The target is an outer membrane lipoprotein BamD-like domain-containing protein from a Gemmatimonadaceae bacterium. The binder is a nanobody. Every structure and every outcome below is the prediction of a computational model, and none has been tested at the bench.

Target sequence: MTRRSVVVGLSILIAGSLAGCAKPPAAEPPGPATATTFANALTAAEARAEAGDYVGADRILADFALKEKGTPEGQEVAFWRAMYMVDPNNKGASMAEAVRALDIYLATPGVKWSRAHAQVLRRTALSVQALRTQQPIRLAAGRDTVFVTREEEIAALRDQLAKANAELERIKKRLADPGR

Starting nanobody, numbered sequentially along the chain shown rather than by an antibody scheme: QVQLQESGGGLVQAGGSLRLSCAASGHTSSIYTMGWFRQAPGKEREFVGAIKTKTGRTSYADSVKDRFTISRDNAKNTVYLEMNNLKPEDTAVYYCAASLLAFRLNLTPADVDYWGQGTQVTVSS

Modelled complex:
């Protein structure tokens, strides 16, 4: 299991976070390789992505989100889909699409298990997009567009990366804690 | 579910123009790509063009590039196909298509999650 499986304690979240005491209905016919739960969907998508099949990974997550619309798990998969949008190994990756997907995730009402990750990923995607197009980025403290030299932009990106890594480590520690 | 409803088809002379519309309703926030396919009699359904619903990026088949334009009105969940300088070989049933896949702009039929019913476009010589 990758760090994503650590995120949710897989089967426990699915069993514990849905509408309380509901048990899954009687088992579906054989075919357990397809993702039928949140943890299984994430694991199956990761296997496809590791094999270089990002479209197949996204199909798994898209189908899960549709089947589980209105649940926290169905909503959370949007963050994981955005992770693949920024993945440099993904030919279909798009920083612009990732920012839009993360904006939607962050604006959706309800509990967000990956809120801090999404905020950091969104800022990172914007910085990468700005670097690729050499356009100014908006600084967190202001609404004005800031024009910077390439050297200043690289320094800002290094600082953003250091802050993102520190926040990621804090979140990984929190997600590994059974009490949170 | 998503429902797609095309309109705007009809008969036009070669060199003329038509504008097709596709209105999406239902769970439209899940759609990443909308586009158009066409099917001439006796031929397979072919990709015409598509637009990313969140960013507006477009792509077109080579056969229609520079003659056809896709645009969107996100407030109405509507995608348009403006067809200019129409040729008899553009005669086909035109289908609106929508995909949930985040990483496809040049759609194949297998990428499509929802189809419209189709609208006939006939270009006379």
């Amino acid at each position: 299991m990758t760090r994503r499986s650590v995120v949710v304690g897989l089967s426990i979240l699915i069993a514990g976070s849905l509408a309380g005491c509901a048990k899954p209905p009687a088992a579906e016919p054989p075919g357990p390789a397809t993702a039928t739960t949140f943890a299984n969907a994430l694991t199956a998508a990761e296997a496809r992505a590791e094999a270089g099949d990002y479209v197949g990974a996204d199909r798994i997550l898209a189908d899960f989100a549709l089947k589980e619309k209105g649940t926290p798990e169905g909503q959370e998969v949007a963050f994981w889909r955005a992770m693949y949008m920024v993945d440099p190994n993904n030919k279909g990756a798009s920083m612009a699409e990732a920012v839009r997907a993360l904006d939607i995730y962050l604006a959706t009402p309800g509990v967000k298990w990956s809120r801090a990750h999404a905020q950091v990923l969104r800022r990172t995607a914007l910085s990468v997009q700005a670097l690729r197009t050499q356009q100014p980025i908006r600084l967190a403290a202001g609404r004005d567009t800031v024009f910077v030299t390439r050297e200043e932009e690289i320094a800002a990106l290094r600082d953003q990366l250091a802050k993102a890594n520190a926040e990621l480590e804090r979140i990984k520690k929190r997600l590994a804690d059974p009490g949170r | 579910q998503v429902q797609l409803q095309e309109s705007g088809g009809g008969l036009v002379q070669a060199g003329g123009s038509l504008r097709l519309s596709c209105a999406a309703s239902g769970h439209t926030s899940s759609i990443y790509t909308m586009g158009w396919f066409r099917q001439a009699p006796g031929k397979e359904r072919e990709f015409v063009g598509a637009i990313k619903t969140k960013t507006g990026r477009t792509s077109y088949a080579d056969s229609v590039k520079d003659r056809f334009t896709i645009s969107r009105d996100n407030a109405k969940n509507t995608v348009y196909l403006e067809m200019n300088n129409l040729k008899p070989e553009d005669t086909a049933v035109y289908y609106c298509a929508a995909s949930l896949l985040a990483f496809r702009l040049n759609l194949t039929p297998a990428d499509v999650d929802y189809w419209g019913q189709g609208t006939q476009v006939t270009v006379s010589s």

### Mutant 1: T33→A/K54→Y/D113→Y

The first mutant changes one residue in each CDR of the starting nanobody. T33, in CDR1, has no lasting contact with the target. K54, in CDR2, lies along target residues R100 and I104. D113, late in CDR3, forms a salt bridge with target R59.

Predicted affinity rises by a large margin, and this mutant becomes the best design so far. Y54 now rests against target E97 and R100 and hydrogen-bonds to R100. Y113 hydrogen-bonds to target D63 and covers D63 and L66, while A33 still touches nothing steadily. Nearby, binder K52 gains a salt bridge with E97, and the backbone of A110 hydrogen-bonds to R59. Binder D111 takes up a salt bridge with R59, which probably offsets the loss of D113's charge. The three changes arrive together, so none can be credited alone.

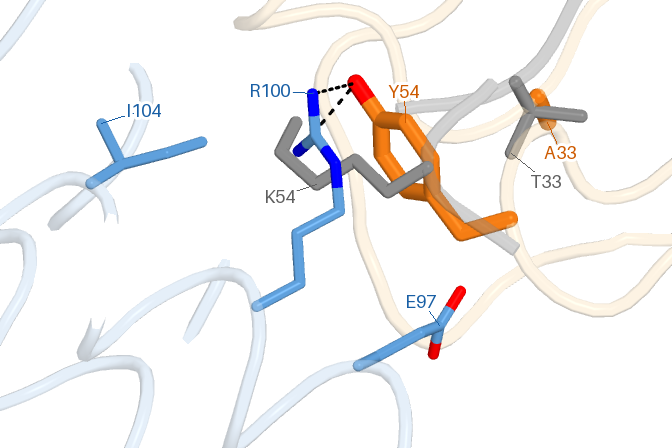
Close-up of K54→Y and T33→A, with the old side chains in gray, the new ones in orange and target residues E97, R100 and I104 in blue. In every panel, a dashed line is a polar contact in that particular model; some don't hold up in repeat predictions, and the text doesn't count them.

### Mutant 2: Y54→H/T55→N/L100→I

Two neighbors in CDR2 and one residue in CDR3 change here. Y54 contacts target E97 and R100, with a hydrogen bond to R100. T55 sits against E97. L100 places its side chain on target L66, and its backbone hydrogen-bonds to R81.

This mutant ranks far lower, so the best design so far is kept. The model no longer places the nanobody with confidence, which leaves no new contacts to interpret. The old contacts do not show which of the three changes is responsible; leucine to isoleucine, for one, preserves both size and greasiness.

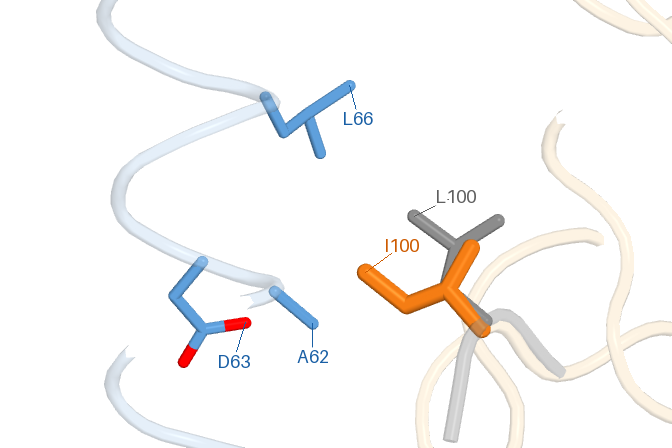
Close-up of L100→I, laid onto the earlier design's pose, with target residues A62, D63 and L66.

### Mutant 3: S29→D/Y54→V

S29, in CDR1, only grazes target R100. Y54, in CDR2, covers target E97 and R100 and hydrogen-bonds to R100. This mutant gives the first an acidic side chain and the second a small, greasy one.

The modelled interaction gets stronger, and the mutant is carried forward. D29 forms a salt bridge with R100, adds a backbone hydrogen bond to the same residue and leans on I104. V54 gives up the tyrosine's hydrogen bond but lies against A96, E97 and R100. Binder T55 loses its packing on E97. An acidic residue facing the positive R100 is a plausible source of the gain, though the pair of changes is not separated.

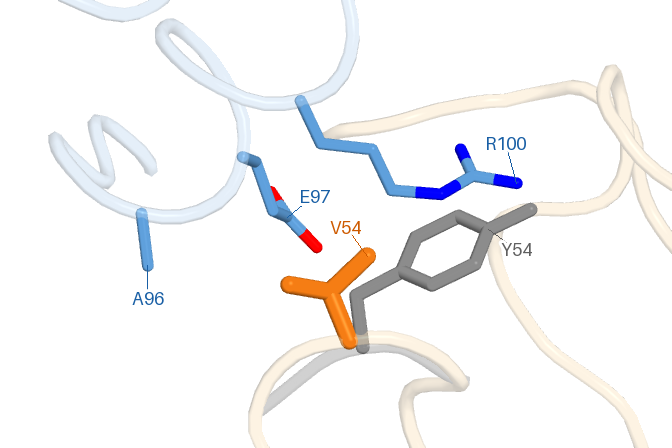
Close-up of Y54→V, with target residues A96, E97 and R100.

### Mutant 4: Y32→R

Y32, in CDR1, lays its aromatic ring against target M85 and E97. The single change replaces it with a long, positively charged arginine.

Computed binding goes down sharply, and the change is dropped. No reliable placement of the nanobody emerges, so the arginine's own contacts cannot be read. The likely cost is the loss of an aromatic surface against M85; any attraction between arginine and E97 does not appear to make up for it.

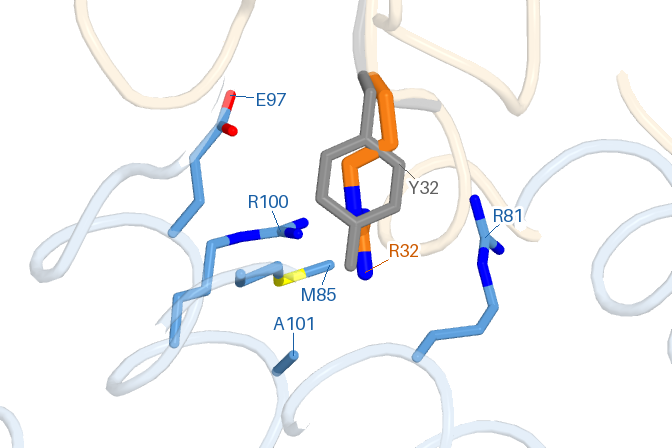
Close-up of Y32→R, laid onto the earlier design's pose, with target residues R81, M85, E97, R100 and A101.

### Mutant 5: D29→Q/Y32→Q/L101→Q

Three positions become glutamine, a neutral polar residue. D29 holds target R100 through a salt bridge and a backbone hydrogen bond, and also touches I104. Y32 covers M85 and E97. L101, in CDR3, lies on target R59.

The combination is computed to be strongly unfavorable, and the best design so far stands. Again the predicted pose is too uncertain to yield contacts. Glutamine carries no charge to pair with R100 and no ring or greasy surface to replace the other two, which may explain the fall, but the shares of the three changes are unknown.

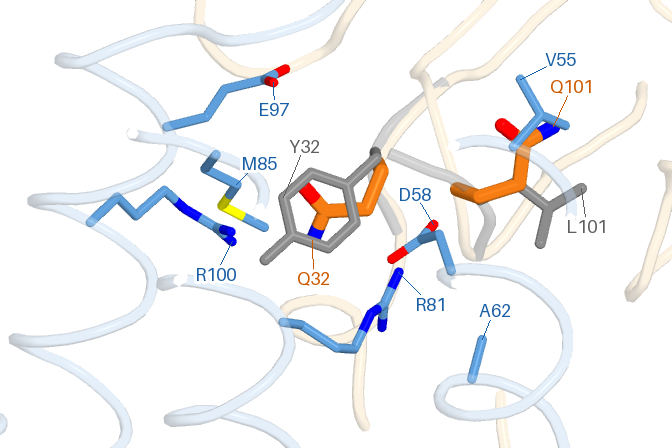
Close-up of L101→Q and Y32→Q, laid onto the earlier design's pose, with target residues V55, D58, A62, R81, M85, E97 and R100.

### Mutant 6: F103→W

F103, in CDR3, is surrounded by target residues Y54, D58, Y84, M85 and G92. This mutant swaps its ring for the larger one of tryptophan.

It ranks far lower despite a well-populated contact list, and it is not kept. W103 hydrogen-bonds to the backbone of target Y54 and reaches V55, D58, Y84, M85, N90, G92 and A93. The contacts alone do not explain the drop. One possibility is that the site has trouble accommodating the extra bulk.

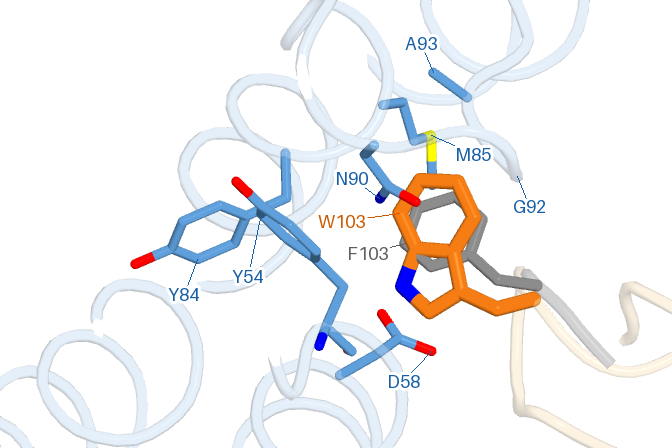
Close-up of F103→W, with the old binder laid onto the new pose and target residues Y54, D58, Y84, M85, N90, G92 and A93.

### Mutant 7: S30→I

S30, in CDR1, sits beside D29 but makes no lasting contact with the target. The change puts a greasy, branched side chain in place of a small polar one.

Predicted affinity rises, and the mutant becomes the best design so far. The new contacts are modest: I30 lightly meets target L66, and binder Y32 now also rests on R81. Greasy contact with L66 may help, but so light a touch does not fully account for the improvement. Since this is a single change, the gain does belong to it.

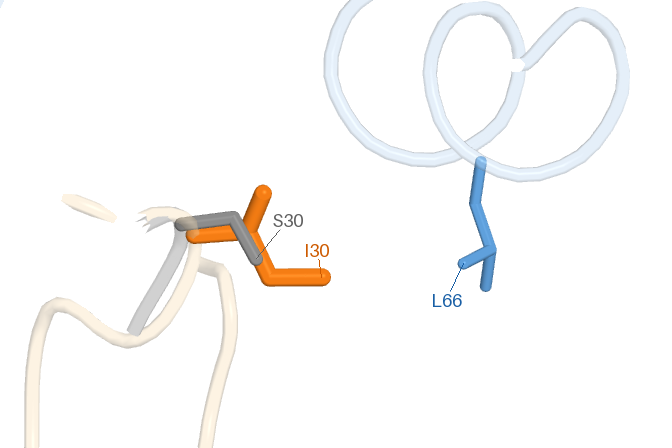
Close-up of S30→I, with target residue L66.

### Mutant 8: D29→E/L101→I

Both changes are conservative. D29, with its salt bridge and backbone hydrogen bond to target R100 and its contact with I104, becomes the longer acid glutamate. L101, which lies on target R59, becomes isoleucine.

The mutant ranks lower, and the earlier design is retained. The whole pose shifts. E29 loses R100 and only brushes A65 and K69, whereas I101 still rests on R59. Binder I30 moves onto R100, A101 and I104, and Y32 leaves R81. The extra length of glutamate may not suit the spot where aspartate meets R100, so negative charge alone seems insufficient, although L101→I could also contribute.

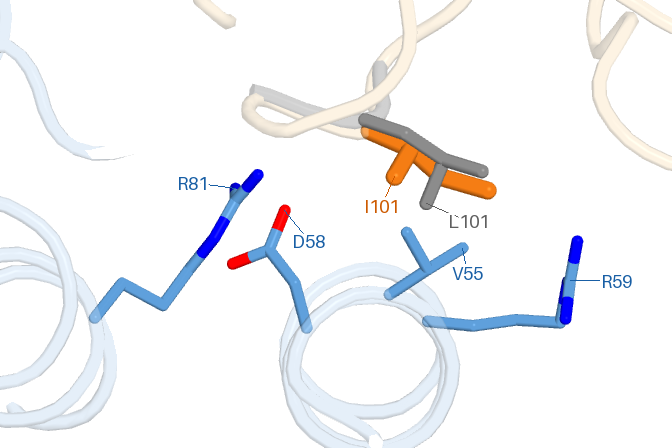
Close-up of L101→I, with the old binder laid onto the new pose and target residues V55, D58, R59 and R81.

### Mutant 9: D29→P/L101→F

The same two positions change again, now to proline and phenylalanine. D29 still pairs with target R100 and touches I104; L101 still covers R59.

The modelled interaction gets much weaker, and neither change is carried forward. The nanobody has no dependable predicted placement. Proline has no charge with which to hold R100, a likely handicap, but the effect of the larger ring at 101 cannot be told apart from it.

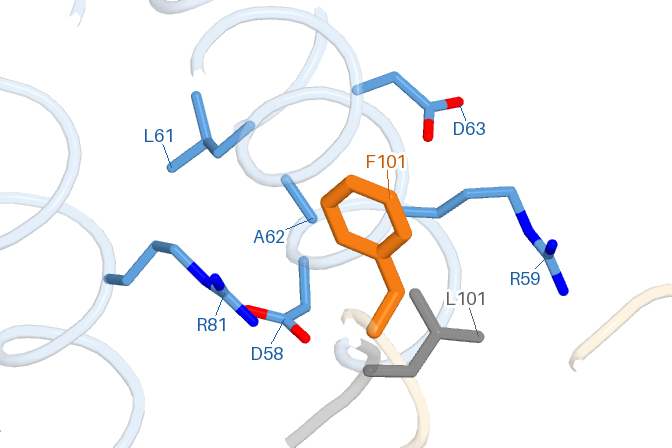
Close-up of L101→F, laid onto the earlier design's pose, with target residues D58, R59, L61, A62, D63 and R81.

### Mutant 10: Y113→N

Y113, in CDR3, hydrogen-bonds to target D63 and spreads over D63 and L66. The single change to asparagine keeps a polar group but removes the ring.

Computed binding goes down, and Y113 stays. N113 has no lasting contact with the target, and binder Y32 loses its hold on R81. Asparagine is probably too small to replace what tyrosine does at D63 and L66.

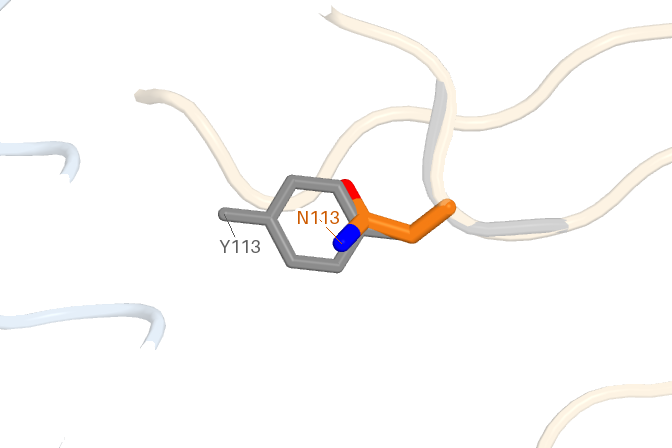
Close-up of Y113→N, with the old binder laid onto the new pose and no target residue close enough to be drawn.

### Mutant 11: T55→I/F103→R

T55, in CDR2, makes only light contact with target S94, A96 and E97. F103 fills its place among Y54, D58, Y84, M85 and G92. One becomes greasy, the other positively charged.

The pair is computed to be highly unfavorable and is set aside. I55 keeps the same light contacts as the threonine. R103 keeps only G92 from the old set and adds V55, while Y32 comes away from R81. A charged, flexible side chain is likely a poor substitute for an aromatic ring beside Y54, Y84 and M85, though T55→I is not cleared by this test.

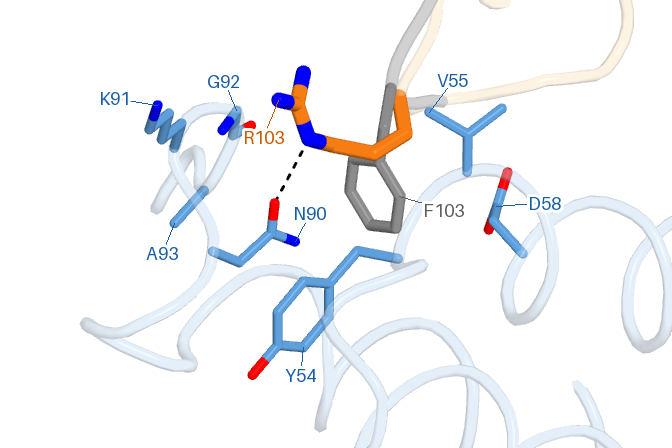
Close-up of F103→R, with target residues Y54, V55, D58, N90, K91, G92 and A93.

### Mutant 12: D29→V/V54→Y/R104→G

D29 pairs with target R100 and touches I104. V54 lies against A96, E97 and R100. R104, in CDR3, rests on target V55 while sitting close to R59, which has the same charge.

This mutant ranks far lower, and the best design so far does not change. The pose shifts: V29 merely skims L66, Y54 keeps only R100, and G104 touches nothing steadily. Binder I30 reaches I104, and T55 settles on E97. Losing the acid that pairs with R100 is a likely part of the cost. Removing R104's like charge near R59 brings no visible rescue.

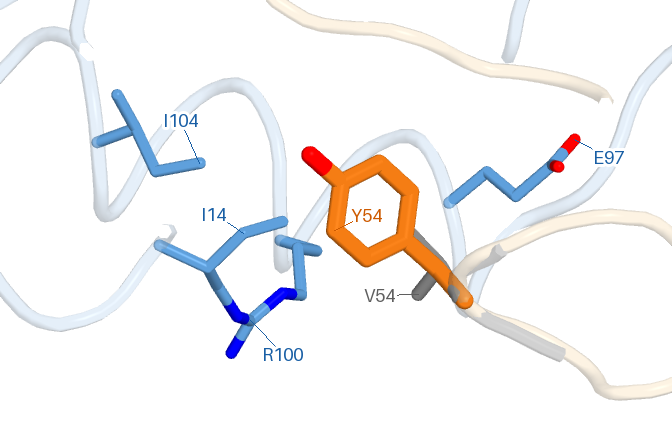
Close-up of V54→Y, with the old binder laid onto the new pose and target residues I14, E97, R100 and I104.

### Mutant 13: T53→R/R104→S/Y113→D

T53, in CDR2, has no lasting target contact. R104 rests on V55 near the like-charged R59. Y113 hydrogen-bonds to D63 and covers D63 and L66; the change returns this position to its starting aspartate.

Predicted affinity falls steeply, and the mutant is rejected. The model finds no trustworthy pose, so the new side chains cannot be assigned contacts. Aspartate at 113 could face repulsion from target D63, but this remains one possibility among three simultaneous changes.

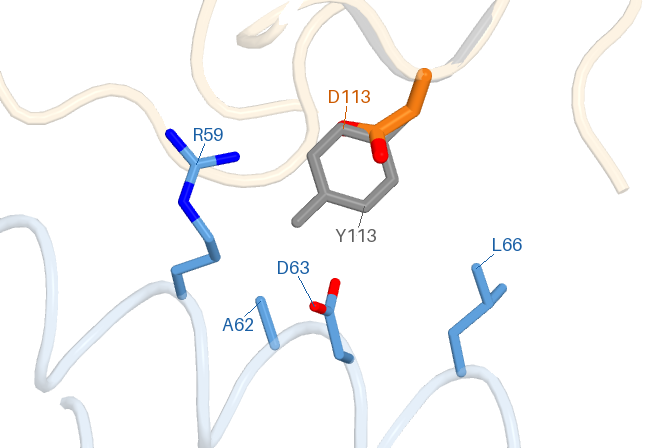
Close-up of Y113→D, laid onto the earlier design's pose, with target residues R59, A62, D63 and L66.

### Mutant 14: L101→F/R104→T

These two changes lie close together in CDR3. L101 covers target R59, and R104 rests on V55 with R59's matching charge nearby.

The modelled interaction again becomes far weaker, and the earlier design is kept. F101 contacts both R59 and A62, and binder F103 adds V55, but T104 has only a faint contact with V55. The backbone of A110 loses its hydrogen bond to R59, and Y113 no longer packs against D63. The added bulk at 101 may disturb these neighbors, although the loss of R104 could matter as well.

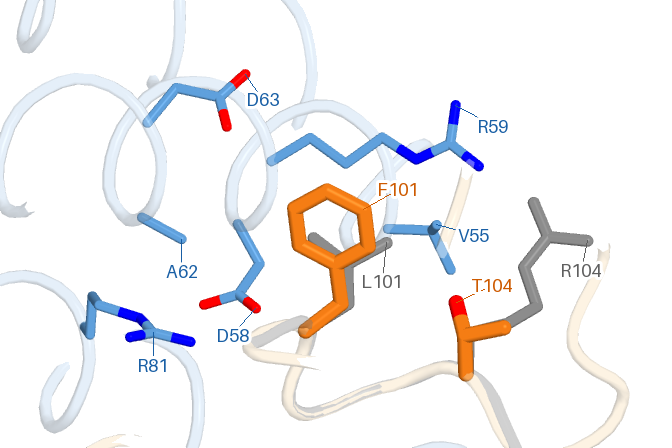
Close-up of L101→F and R104→T, with target residues V55, D58, R59, A62, D63 and R81.

### Mutant 15: F103→V/Y113→F

Both changes trim aromatic residues of CDR3. F103 sits among Y54, D58, Y84, M85 and G92, and Y113 hydrogen-bonds to D63 while covering D63 and L66. Valine removes a ring; phenylalanine removes only a hydroxyl.

The mutant ranks far lower and is not carried forward. V103 touches V55, D58 and G92 but misses Y54, Y84 and M85. F113 keeps L66 and loses D63. Binder I31, through its backbone, and T53 gain hydrogen bonds to R100, and A102 meets M85. Against that, D29 loses its salt bridge, Y32 leaves R81 and L100 leaves L66. Valine is probably too small to fill the place of phenylalanine, but the two changes are not separated.

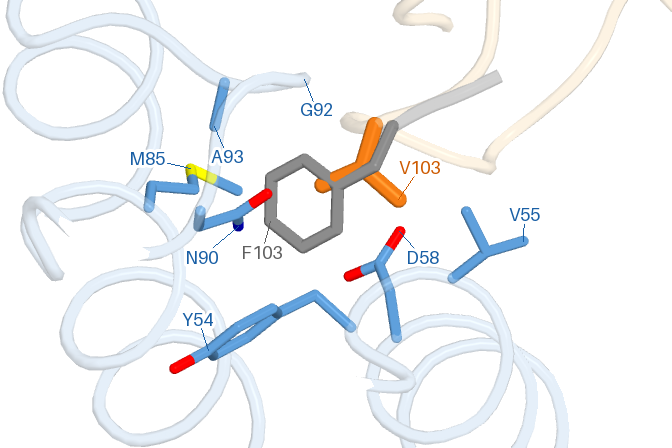
Close-up of F103→V, with target residues Y54, V55, D58, M85, N90, G92 and A93.

### The best design and what the target wants

The best design overall is mutant 7, which carries S29→D, S30→I, T33→A, K54→V and D113→Y relative to the start. It ranks far higher than the starting nanobody, and its interface is predicted with confidence.

Final nanobody sequence: QVQLQESGGGLVQAGGSLRLSCAASGHTDIIYAMGWFRQAPGKEREFVGAIKTVTGRTSYADSVKDRFTISRDNAKNTVYLEMNNLKPEDTAVYYCAASLLAFRLNLTPADVYYWGQGTQVTVSS

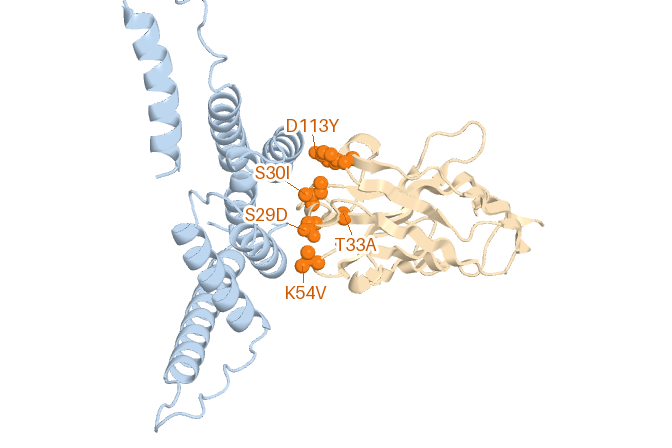
The whole final complex, with the target in pale blue, the binder in pale orange and the side chains that differ from the start as orange spheres.

The predictions favor a binder that offers this target aromatic and greasy surface, with charges placed opposite its own. The clearest position is 103, where phenylalanine sits among target Y54, Y84 and M85. Tryptophan alone is unfavorable there, and mutants with arginine or valine also fall. Y32 is similarly favored against R81, M85 and E97; arginine alone is costly. At 113, tyrosine suits D63 and L66, and asparagine alone is worse.

Near target R100, the predictions favor aspartate at 29. Every mutant that replaces it ranks lower, even with glutamate, but each also changes something else. Isoleucine at 30 is a clear gain, though its contacts only partly explain why. A small greasy residue at 54 fits beside A96, E97 and R100, with the caveat that valine arrives together with D29.

Leucine at 101 is the cautious choice over R59, since glutamine, isoleucine and phenylalanine all appear in losing combinations. R104 also looks worth keeping despite its closeness to R59, because no mutant lacking it improves. K52 and D111 supply salt bridges to E97 and R59, but neither is tested by substitution.

What the predictions advise against is extra bulk or charge at 103, loss of the ring at 32 or 113, and loss of the acid at 29. They also caution against judging a change by its contacts alone: tryptophan at 103 touches much of the target and still ranks far lower.